A phenylalanine on a helix, flanked by leucines and a proline and with charged residues nearby, marked the site on the target, polyhydroxyalkanoic acid system protein. The binder was an antibody Fv. All structures and binding effects described here were computed, and none was measured.

Target sequence: MSVIDVHRAHSLDKAHAREAAETLAQDLSRQFDVNYQWEGDVLRFKRSGVRGQLTIDHNDLHIHLELGMLLRPFKSRIEQEIHSQLDQIIQA

Starting design: VH: QVQLVQSGAEVKKPGASVKVSCKAFGYNLSLYLIHWVRQAPGQGLEWVGWILWDSGETNYAQKFQGRVTMTRDTSISTAYMELSRLRSDDTAVYYCARSRLLPSANDIWGQGTMVTVSS VL: DIQMTQSPSSVSASVGDRVTIACRASESVGGHLNWYQQRPGKAPQLLIYAKNNLYSGVPSRFSGSGSGTDFTLTINSLQPEDFATYYCQQFGQWPVTFGGGTKLEIK

Co-folded model of the target and the binder:
Amino acid sequence: MSVIDVHRAHSLDKAHAREAAETLAQDLSRQFDVNYQWEGDVLRFKRSGVRGQLTIDHNDLHIHLELGMLLRPFKSRIEQEIHSQLDQIIQA
Amino acid sequence: QVQLVQSGAEVKKPGASVKVSCKAFGYNLSLYLIHWVRQAPGQGLEWVGWILWDSGETNYAQKFQGRVTMTRDTSISTAYMELSRLRSDDTAVYYCARSRLLPSANDIWGQGTMVTVSS
Amino acid sequence: DIQMTQSPSSVSASVGDRVTIACRASESVGGHLNWYQQRPGKAPQLLIYAKNNLYSGVPSRFSGSGSGTDFTLTINSLQPEDFATYYCQQFGQWPVTFGGGTKLEIK
Repeated sequence: MSVIDVHRAHSLDKAHAREAAETLAQDLSRQFDVNYQWEGDVLRFKRSGVRGQLTIDHNDLHIHLELGMLLRPFKSRIEQEIHSQLDQIIQA
Repeated sequence: QVQLVQSGAEVKKPGASVKVSCKAFGYNLSLYLIHWVRQAPGQGLEWVGWILWDSGETNYAQKFQGRVTMTRDTSISTAYMELSRLRSDDTAVYYCARSRLLPSANDIWGQGTMVTVSS
Repeated sequence: DIQMTQSPSSVSASVGDRVTIACRASESVGGHLNWYQQRPGKAPQLLIYAKNNLYSGVPSRFSGSGSGTDFTLTINSLQPEDFATYYCQQFGQWPVTFGGGTKLEIK
């Protein structure tokens, strides 16, 4: 199983950090046809082929994705997309 | 609207190579896979491989590994499939088709390119 | 590689009939199964993606069902334009693989 593990520093308050995480989750949901739900300050999603979570801390967003066989060839592209989306979301 | 237009029919001798083109009109290929699928006369569909438009990464069916090369030229929105060391059982219509990463469903297909390999 | 077996290989039916076509995978593909229609001399066209999602512009008489290893394409109230060959395709793992096809002939 291929793993993407990304940390992004931020200075957002909790409400804005939560919005940022949900925006990223919506983008990933569109690209990979997954559902997500909040469990406290952790956003979880799973689908056959991908499992993941977004964790919010005071100064850090943590994205952990486990990629199944179908998505393994796209690990680099998915990771690049996550960084690109975080650049837009955190900078905005 | 959105379409994939392929190069014309080819007749080749055994041992030669063929390069088929697939030009996209009416959309950006970013975040798409371009698949190649072939169909021998009277037979079913056989997946050859894909190229990820953004990166140029490829994935080939094991049967074609070592004989197929897929490339793309982003400046002219065109994908290519080259098949080398041709033999008579490579005679088929070769289709290009696009898909998203997931679901990997081929929603737009080219018209097909007949490649005939005969002595 | 996942083997896809379609049955029947051909079927003959009348306009207005309900037709079912079966597709079986050699191992589970979850819901990662597409259906295509191919008219003679034409490229395949997507009918149903990811098990049961009707592609845009496809008539509602087409439907898909199943999960795991066993899948069904159903055509309700068969029309003359449905004369074609139908292929299933799994995308649960690479390489993607197609079924052998089912030729539908209208009586």

Numbering runs sequentially along each chain and follows no antibody scheme. In the starting model that phenylalanine, target F74, lay against heavy L33, W50 and L101 and light W94. Target L70 met heavy L102 and light F91 and W94, while target R77 rested on heavy L31 and L52 and formed a salt bridge with heavy D54. Each step made replacements in the incumbent, the best design so far, and was judged against it.

Step 1 made heavy L33->D / light G92->Y, and the predicted effect on binding was strongly unfavorable. Heavy L33 had leaned on target F74, while light G92 had only grazed target L70. The variant could not be placed reliably, so its contacts were unknown. Burying a carboxylate beside a phenyl ring is usually costly, though a tyrosine in place of glycine could also have strained the light loop.

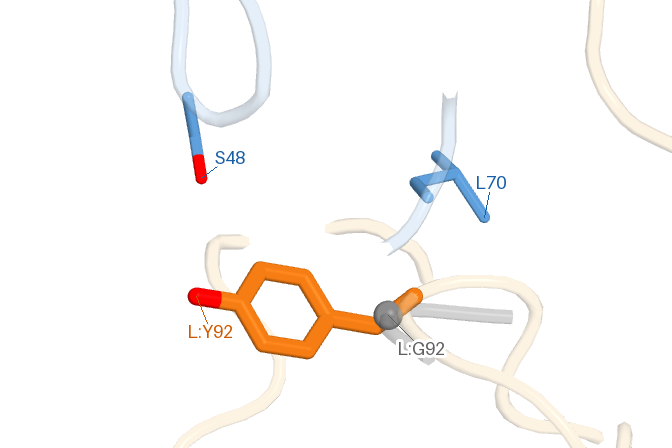
Light G92->Y near target S48 and L70, with the variant laid onto the earlier pose, the old side chain gray, the new one orange and target residues blue. The close-ups each come from a single predicted structure, whose polar contacts are dashed; only those that persist from model to model count as bonds in the text.

Binding with heavy L102->F / heavy N106->M, in step 2, was predicted to worsen. Heavy L102 had nestled against target F32, L70 and L71, whereas heavy N106 had no consistent partner on the target. Again no dependable pose emerged. A rigid ring may have fitted poorly where leucine sat, but the two replacements were not separated.

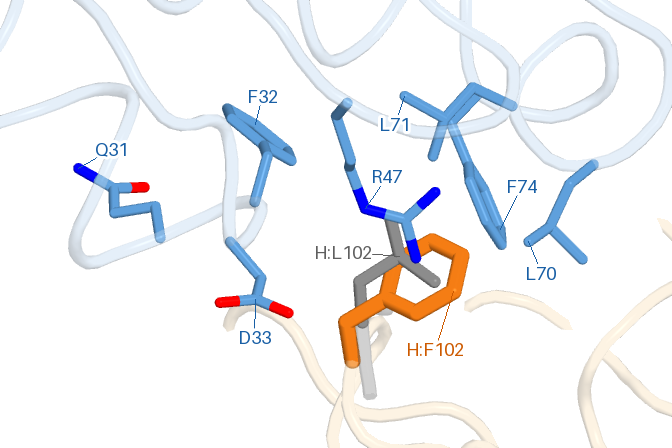
Heavy L102->F among target residues including F32, R47, L70 and L71.

In step 3, heavy E57->I made the modelled binder bind better. This CDR-H2 glutamate had brushed target P73, and isoleucine brushed both P73 and F74. As the only replacement it earned the credit, probably because a nonpolar side chain suited the edge of a hydrophobic patch better than a charge did. The variant became the incumbent.

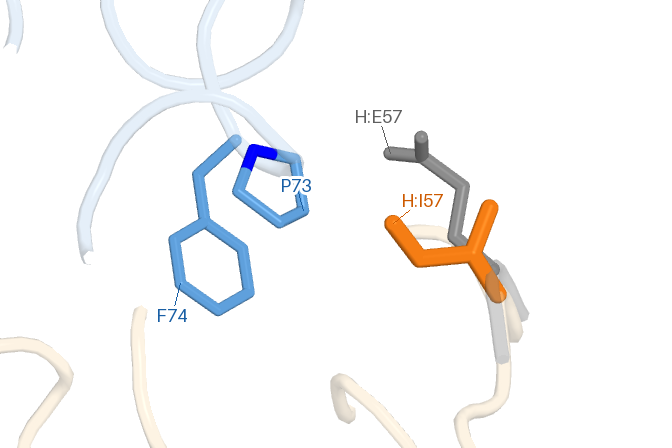
Heavy E57->I beside target P73 and F74.

Next came heavy L101->V / light W94->F, with which computed binding worsened greatly. Both original residues had pressed on target F74, and light W94 had also hydrogen-bonded to the backbone of target L70. Valine has less reach than leucine, and phenylalanine lacks tryptophan's ring NH. Either loss could have mattered, though no trustworthy structure was available to check.

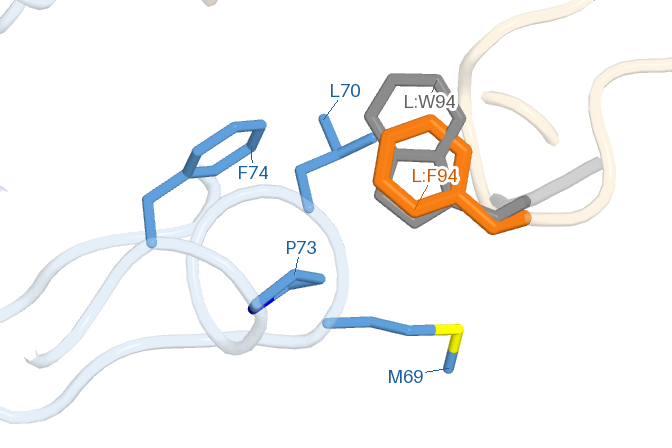
Light W94->F with target M69, L70, P73 and F74.

The binder of step 5, with heavy R100->K / heavy L102->I, was expected to bind less avidly than the incumbent. In CDR-H3, lysine gave up the arginine's faint contact with target R30 and Q31. Isoleucine kept the leucine's contact with target L71 and added L70, so lost packing there did not explain the result. The missing guanidinium or isoleucine's branch next to the backbone may have been responsible.

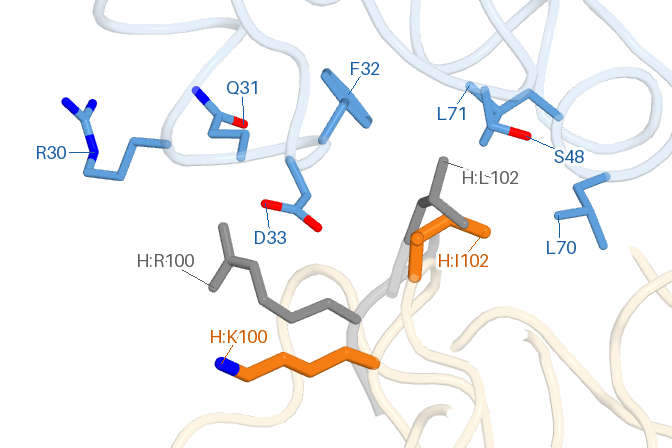
Heavy R100->K / heavy L102->I with target residues including R30, Q31, L70 and L71.

In step 6, heavy S55->T / light H32->N rendered the binder more potent in predicted binding. Threonine in CDR-H2 reached target R77, where serine had made no lasting contact. In CDR-L1, asparagine traded histidine's packing against target L70 for glancing contacts with R47, S48 and L70, and heavy L102 gained target R47. A small amide may have suited this polar rim, although the threonine could equally have helped. Both were carried forward.

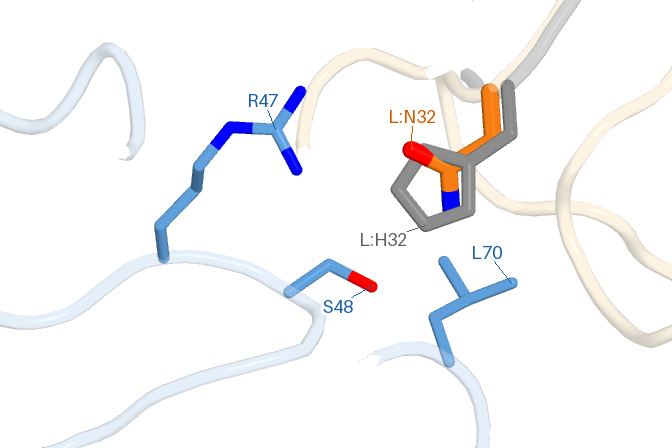
Light H32->N near target R47, S48 and L70.

Step 7 made light N32->S / light G92->Y, and the computed effect on binding was unfavorable. Serine retained only a trace of contact with target S48, and tyrosine, for all its bulk, merely skimmed target L70 as glycine had. Heavy L102 gained target F32 and light F91 gained target L70, to no net benefit. Serine was perhaps too short for the rim.

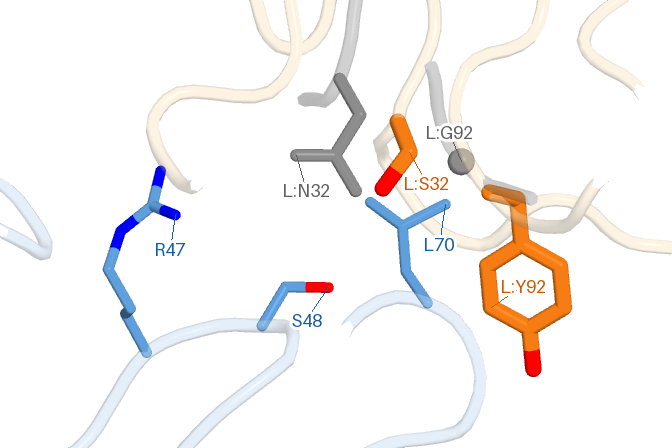
Light N32->S / light G92->Y with target R47, S48 and L70.

Modelled binding with heavy I57->M / light F91->Y worsened in step 8. Locally both looked snugger, with methionine settling on target P73 and F74 and the CDR-L3 tyrosine on target L70. However, heavy W50 lost target P73, and heavy L52 and T55 lost target R77. The new contacts seemed to come at the expense of others, a reason to inspect the whole interface after any replacement.

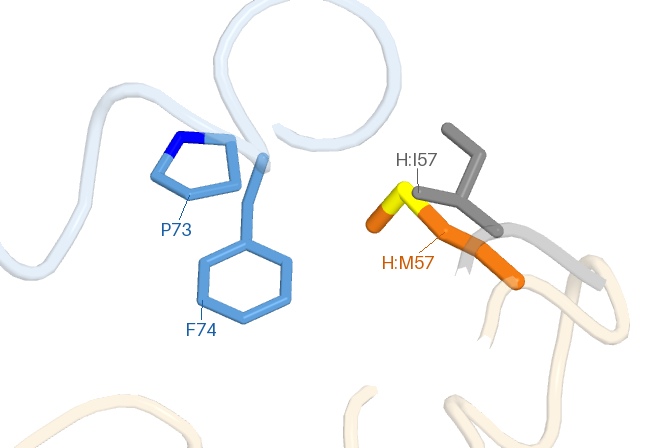
Heavy I57->M beside target P73 and F74.

In step 9, heavy L101->T / light W94->R made the binder bind far worse, according to the prediction. Both original side chains had covered target F74, and the tryptophan had also held target L70 through packing and a backbone hydrogen bond. The variant had no reliable placement. A hydroxyl and a positive charge were plausibly poor substitutes on such a nonpolar surface.

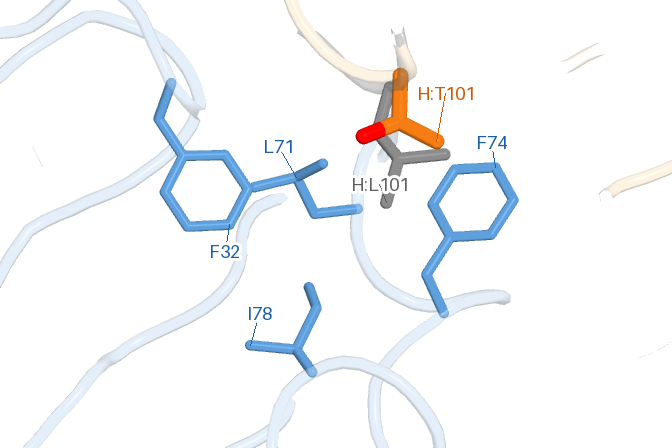
Heavy L101->T, laid onto the earlier pose, with target F32, L71, F74 and I78.

It was heavy L31->M / light F91->Y that followed, and predicted binding worsened. The CDR-H1 leucine had spanned target Q31, R77 and E81, whereas methionine lay on F32 and R77. The tyrosine stayed in marginal contact with target R47 and L70. Light F91->Y had now appeared in two losing pairs, which made it suspect without isolating its effect.

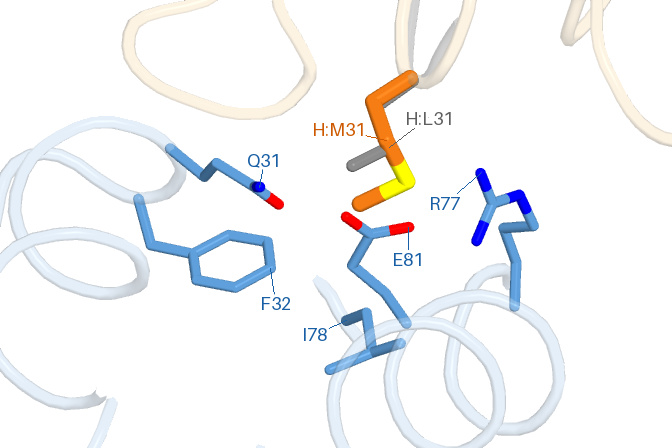
Heavy L31->M with target Q31, F32, R77, I78 and E81.

The binder of step 11, with heavy L52->F / light A50->E, was expected to bind more avidly than the incumbent. Phenylalanine kept the leucine's partners, target F74 and R77, while offering them a broader face. In CDR-L2, glutamate formed a salt bridge with target R47, which alanine had scarcely reached, though it also approached the like-charged target D33. Heavy I57 closed onto target P73 and F74 and heavy L102 onto target F32, while heavy T55 left target R77. The bridge, the packing or both could have explained the gain, and this variant became the incumbent.

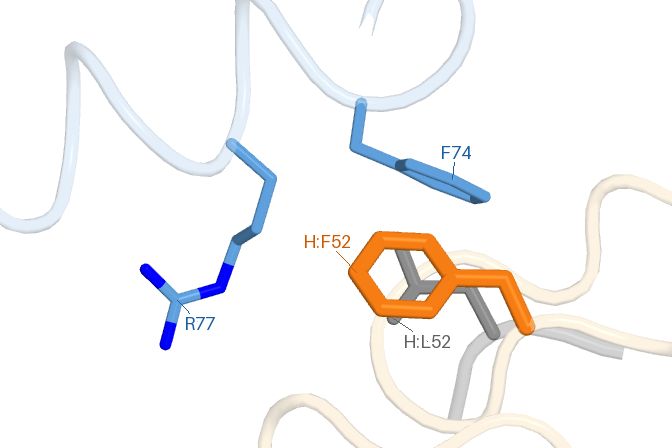
Heavy L52->F beside target F74 and R77.

In step 12, heavy L101->M / light N32->E rendered the binder much less potent in computed binding. Methionine still met target L71, F74 and I78, and glutamate preserved the hydrogen bond that asparagine by now made to target S48. Only the contact of heavy I57 with target F74 vanished, which hardly explained so large a drop. Methionine's flexibility, or another acid on the rim already served by light E50, might have contributed.

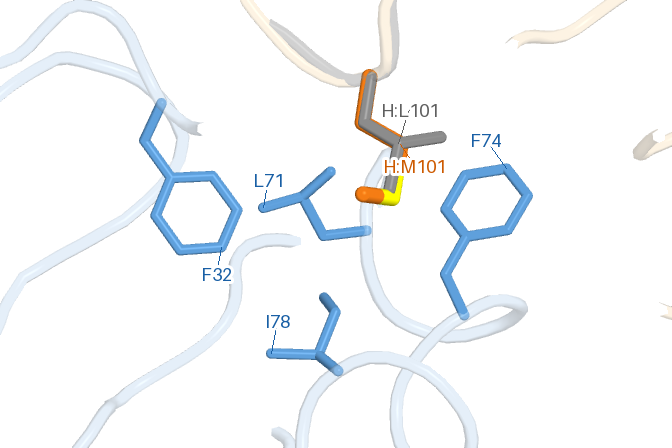
Heavy L101->M among target F32, L71, F74 and I78.

Step 13 made heavy P103->K / light Q93->M, and the predicted effect on binding was very unfavorable. The CDR-H3 proline had rested on target D33, but lysine only grazed D33 and R47. Methionine lost the glutamine's weak contact with target M69. Elsewhere, heavy L102 exchanged packing on target R47 for a backbone hydrogen bond, heavy L31 shifted from target Q31 to F32, and light E50 no longer crowded target D33. Removing proline may have let the loop rearrange.

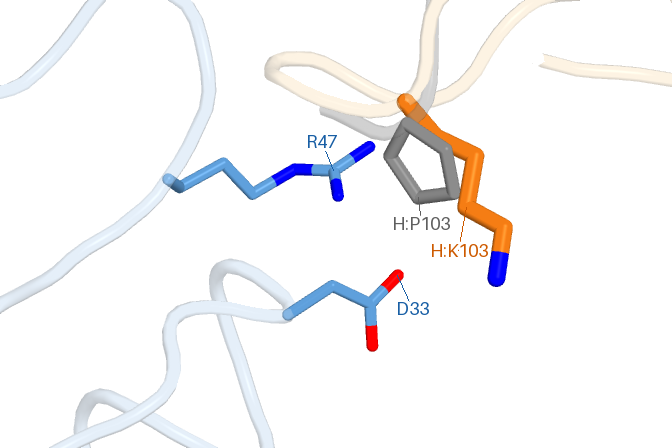
Heavy P103->K near target D33 and R47.

Binding with heavy P103->D alone, in step 14, was predicted to worsen sharply. Aspartate found no stable partner. Heavy L31, L101 and L102 lost target R77, I78 and F32 respectively, and gains that included a salt bridge from heavy R100 to target D33 did not compensate. Repulsion from D33 was possible, but since the lysine variant had also fared badly, loss of proline's shape and backbone restraint was the more general explanation.

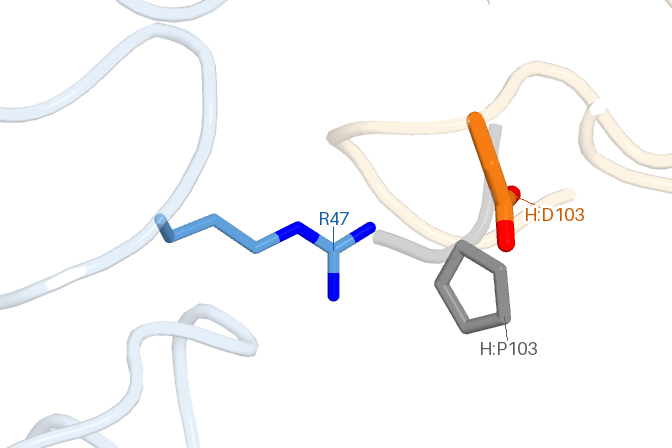
Heavy P103->D near target R47, with the old binder laid onto the new pose.

In step 15, heavy F52->W / heavy P103->H made the modelled binder bind much worse. Tryptophan added target F32 to F74 and R77, while histidine left target D33 to pack against and hydrogen-bond with R47. Other contacts appeared too, but heavy L31 and D54 lost their packing on target R77, and heavy I57 lost target P73. This again fitted a structural role for proline, although the larger ring could have shared the blame.

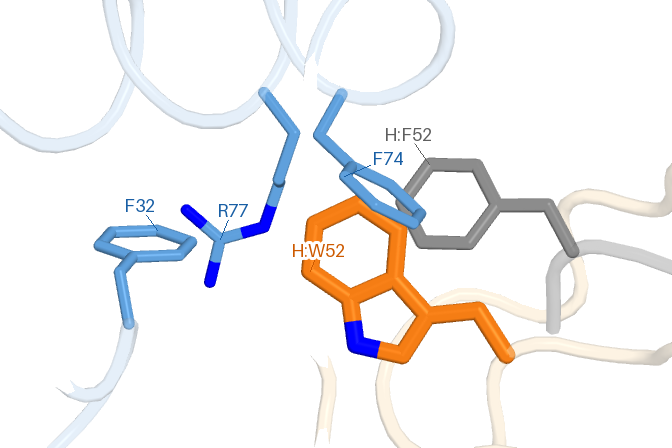
Heavy F52->W with target F32, F74 and R77.

Then came heavy L33->Y / light W94->F, with which computed binding worsened severely. The CDR-H1 leucine and the CDR-L3 tryptophan had both lain against target F74, and the variant's position was too uncertain to read. Tyrosine may have crowded that ring, and phenylalanine could not have supplied the side-chain hydrogen bond to the backbone of target L70.

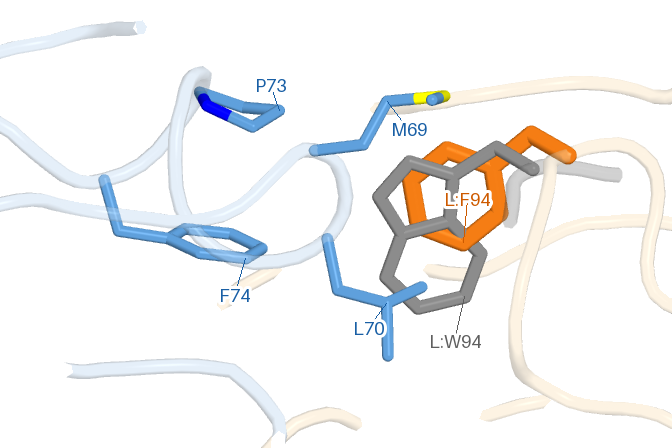
Light W94->F, laid onto the earlier pose, with target M69, L70, P73 and F74.

The binder of step 17, with heavy S30->N / heavy L102->P, was expected to bind far less avidly than the incumbent. Asparagine, like serine, only skimmed target R77. Proline kept target F32, R47 and L71 and added D33, but lost the leucine's reach to G49 and V50. Its neighbors heavy L101 and P103 lost target I78 and D33 respectively, and heavy L31 lost target R77. Consecutive prolines had probably reshaped CDR-H3.

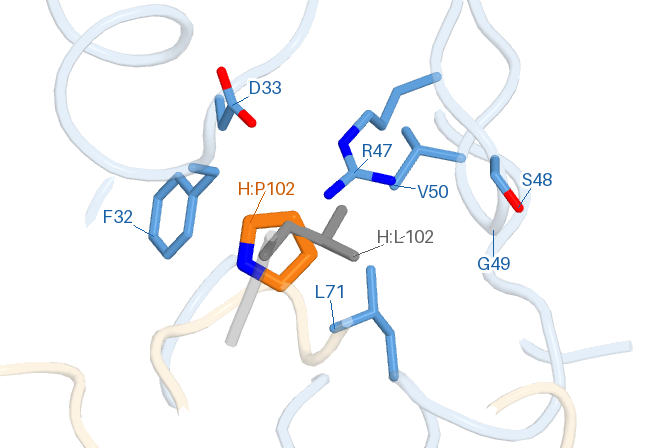
Heavy L102->P among target residues including F32, D33, R47, G49, V50 and L71.

The best design overall was that of step 11, carrying heavy L52->F / heavy S55->T / heavy E57->I / light H32->N / light A50->E. It was predicted to bind far better than the start, and its interface was modelled with confidence.

Final design: VH: QVQLVQSGAEVKKPGASVKVSCKAFGYNLSLYLIHWVRQAPGQGLEWVGWIFWDTGITNYAQKFQGRVTMTRDTSISTAYMELSRLRSDDTAVYYCARSRLLPSANDIWGQGTMVTVSS VL: DIQMTQSPSSVSASVGDRVTIACRASESVGGNLNWYQQRPGKAPQLLIYEKNNLYSGVPSRFSGSGSGTDFTLTINSLQPEDFATYYCQQFGQWPVTFGGGTKLEIK

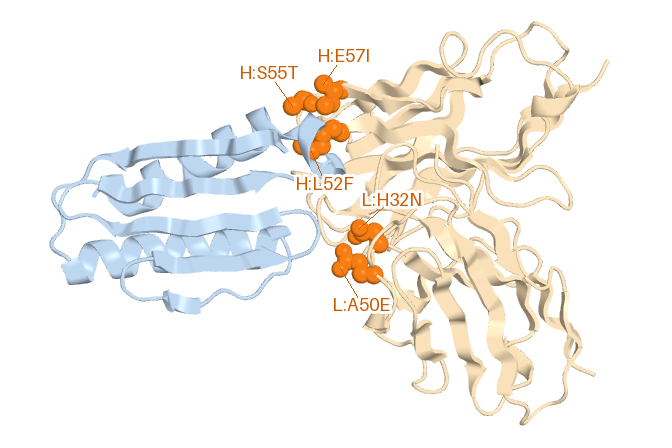
The final complex, with the target pale blue, the binder pale orange and side chains that differ from the start as orange spheres.

The predictions favored a closely fitted hydrophobic cover for target F74, built from leucines at heavy 33 and 101, tryptophans at heavy 50 and light 94, phenylalanine at heavy 52 and isoleucine at heavy 57. Light W94 also supplied a hydrogen bond to the backbone of target L70. In CDR-H3 they favored heavy R100 against the backbone of target R30 and Q31, heavy L102 reaching from target F32 to V50, and heavy P103 on target D33. Around this core they favored acids facing the arginines, heavy D54 for target R77 and light E50 for target R47, along with heavy L31 on target R77 and a neutral amide at light 32 for target S48.

They disfavored variants that put polar or charged groups into the core, resized or reshaped its leucines, replaced light W94 or removed heavy P103, even when new contacts appeared. Only the gain from heavy E57->I and the loss from heavy P103->D were isolated, so the other preferences rested on paired replacements or on modelled contacts alone.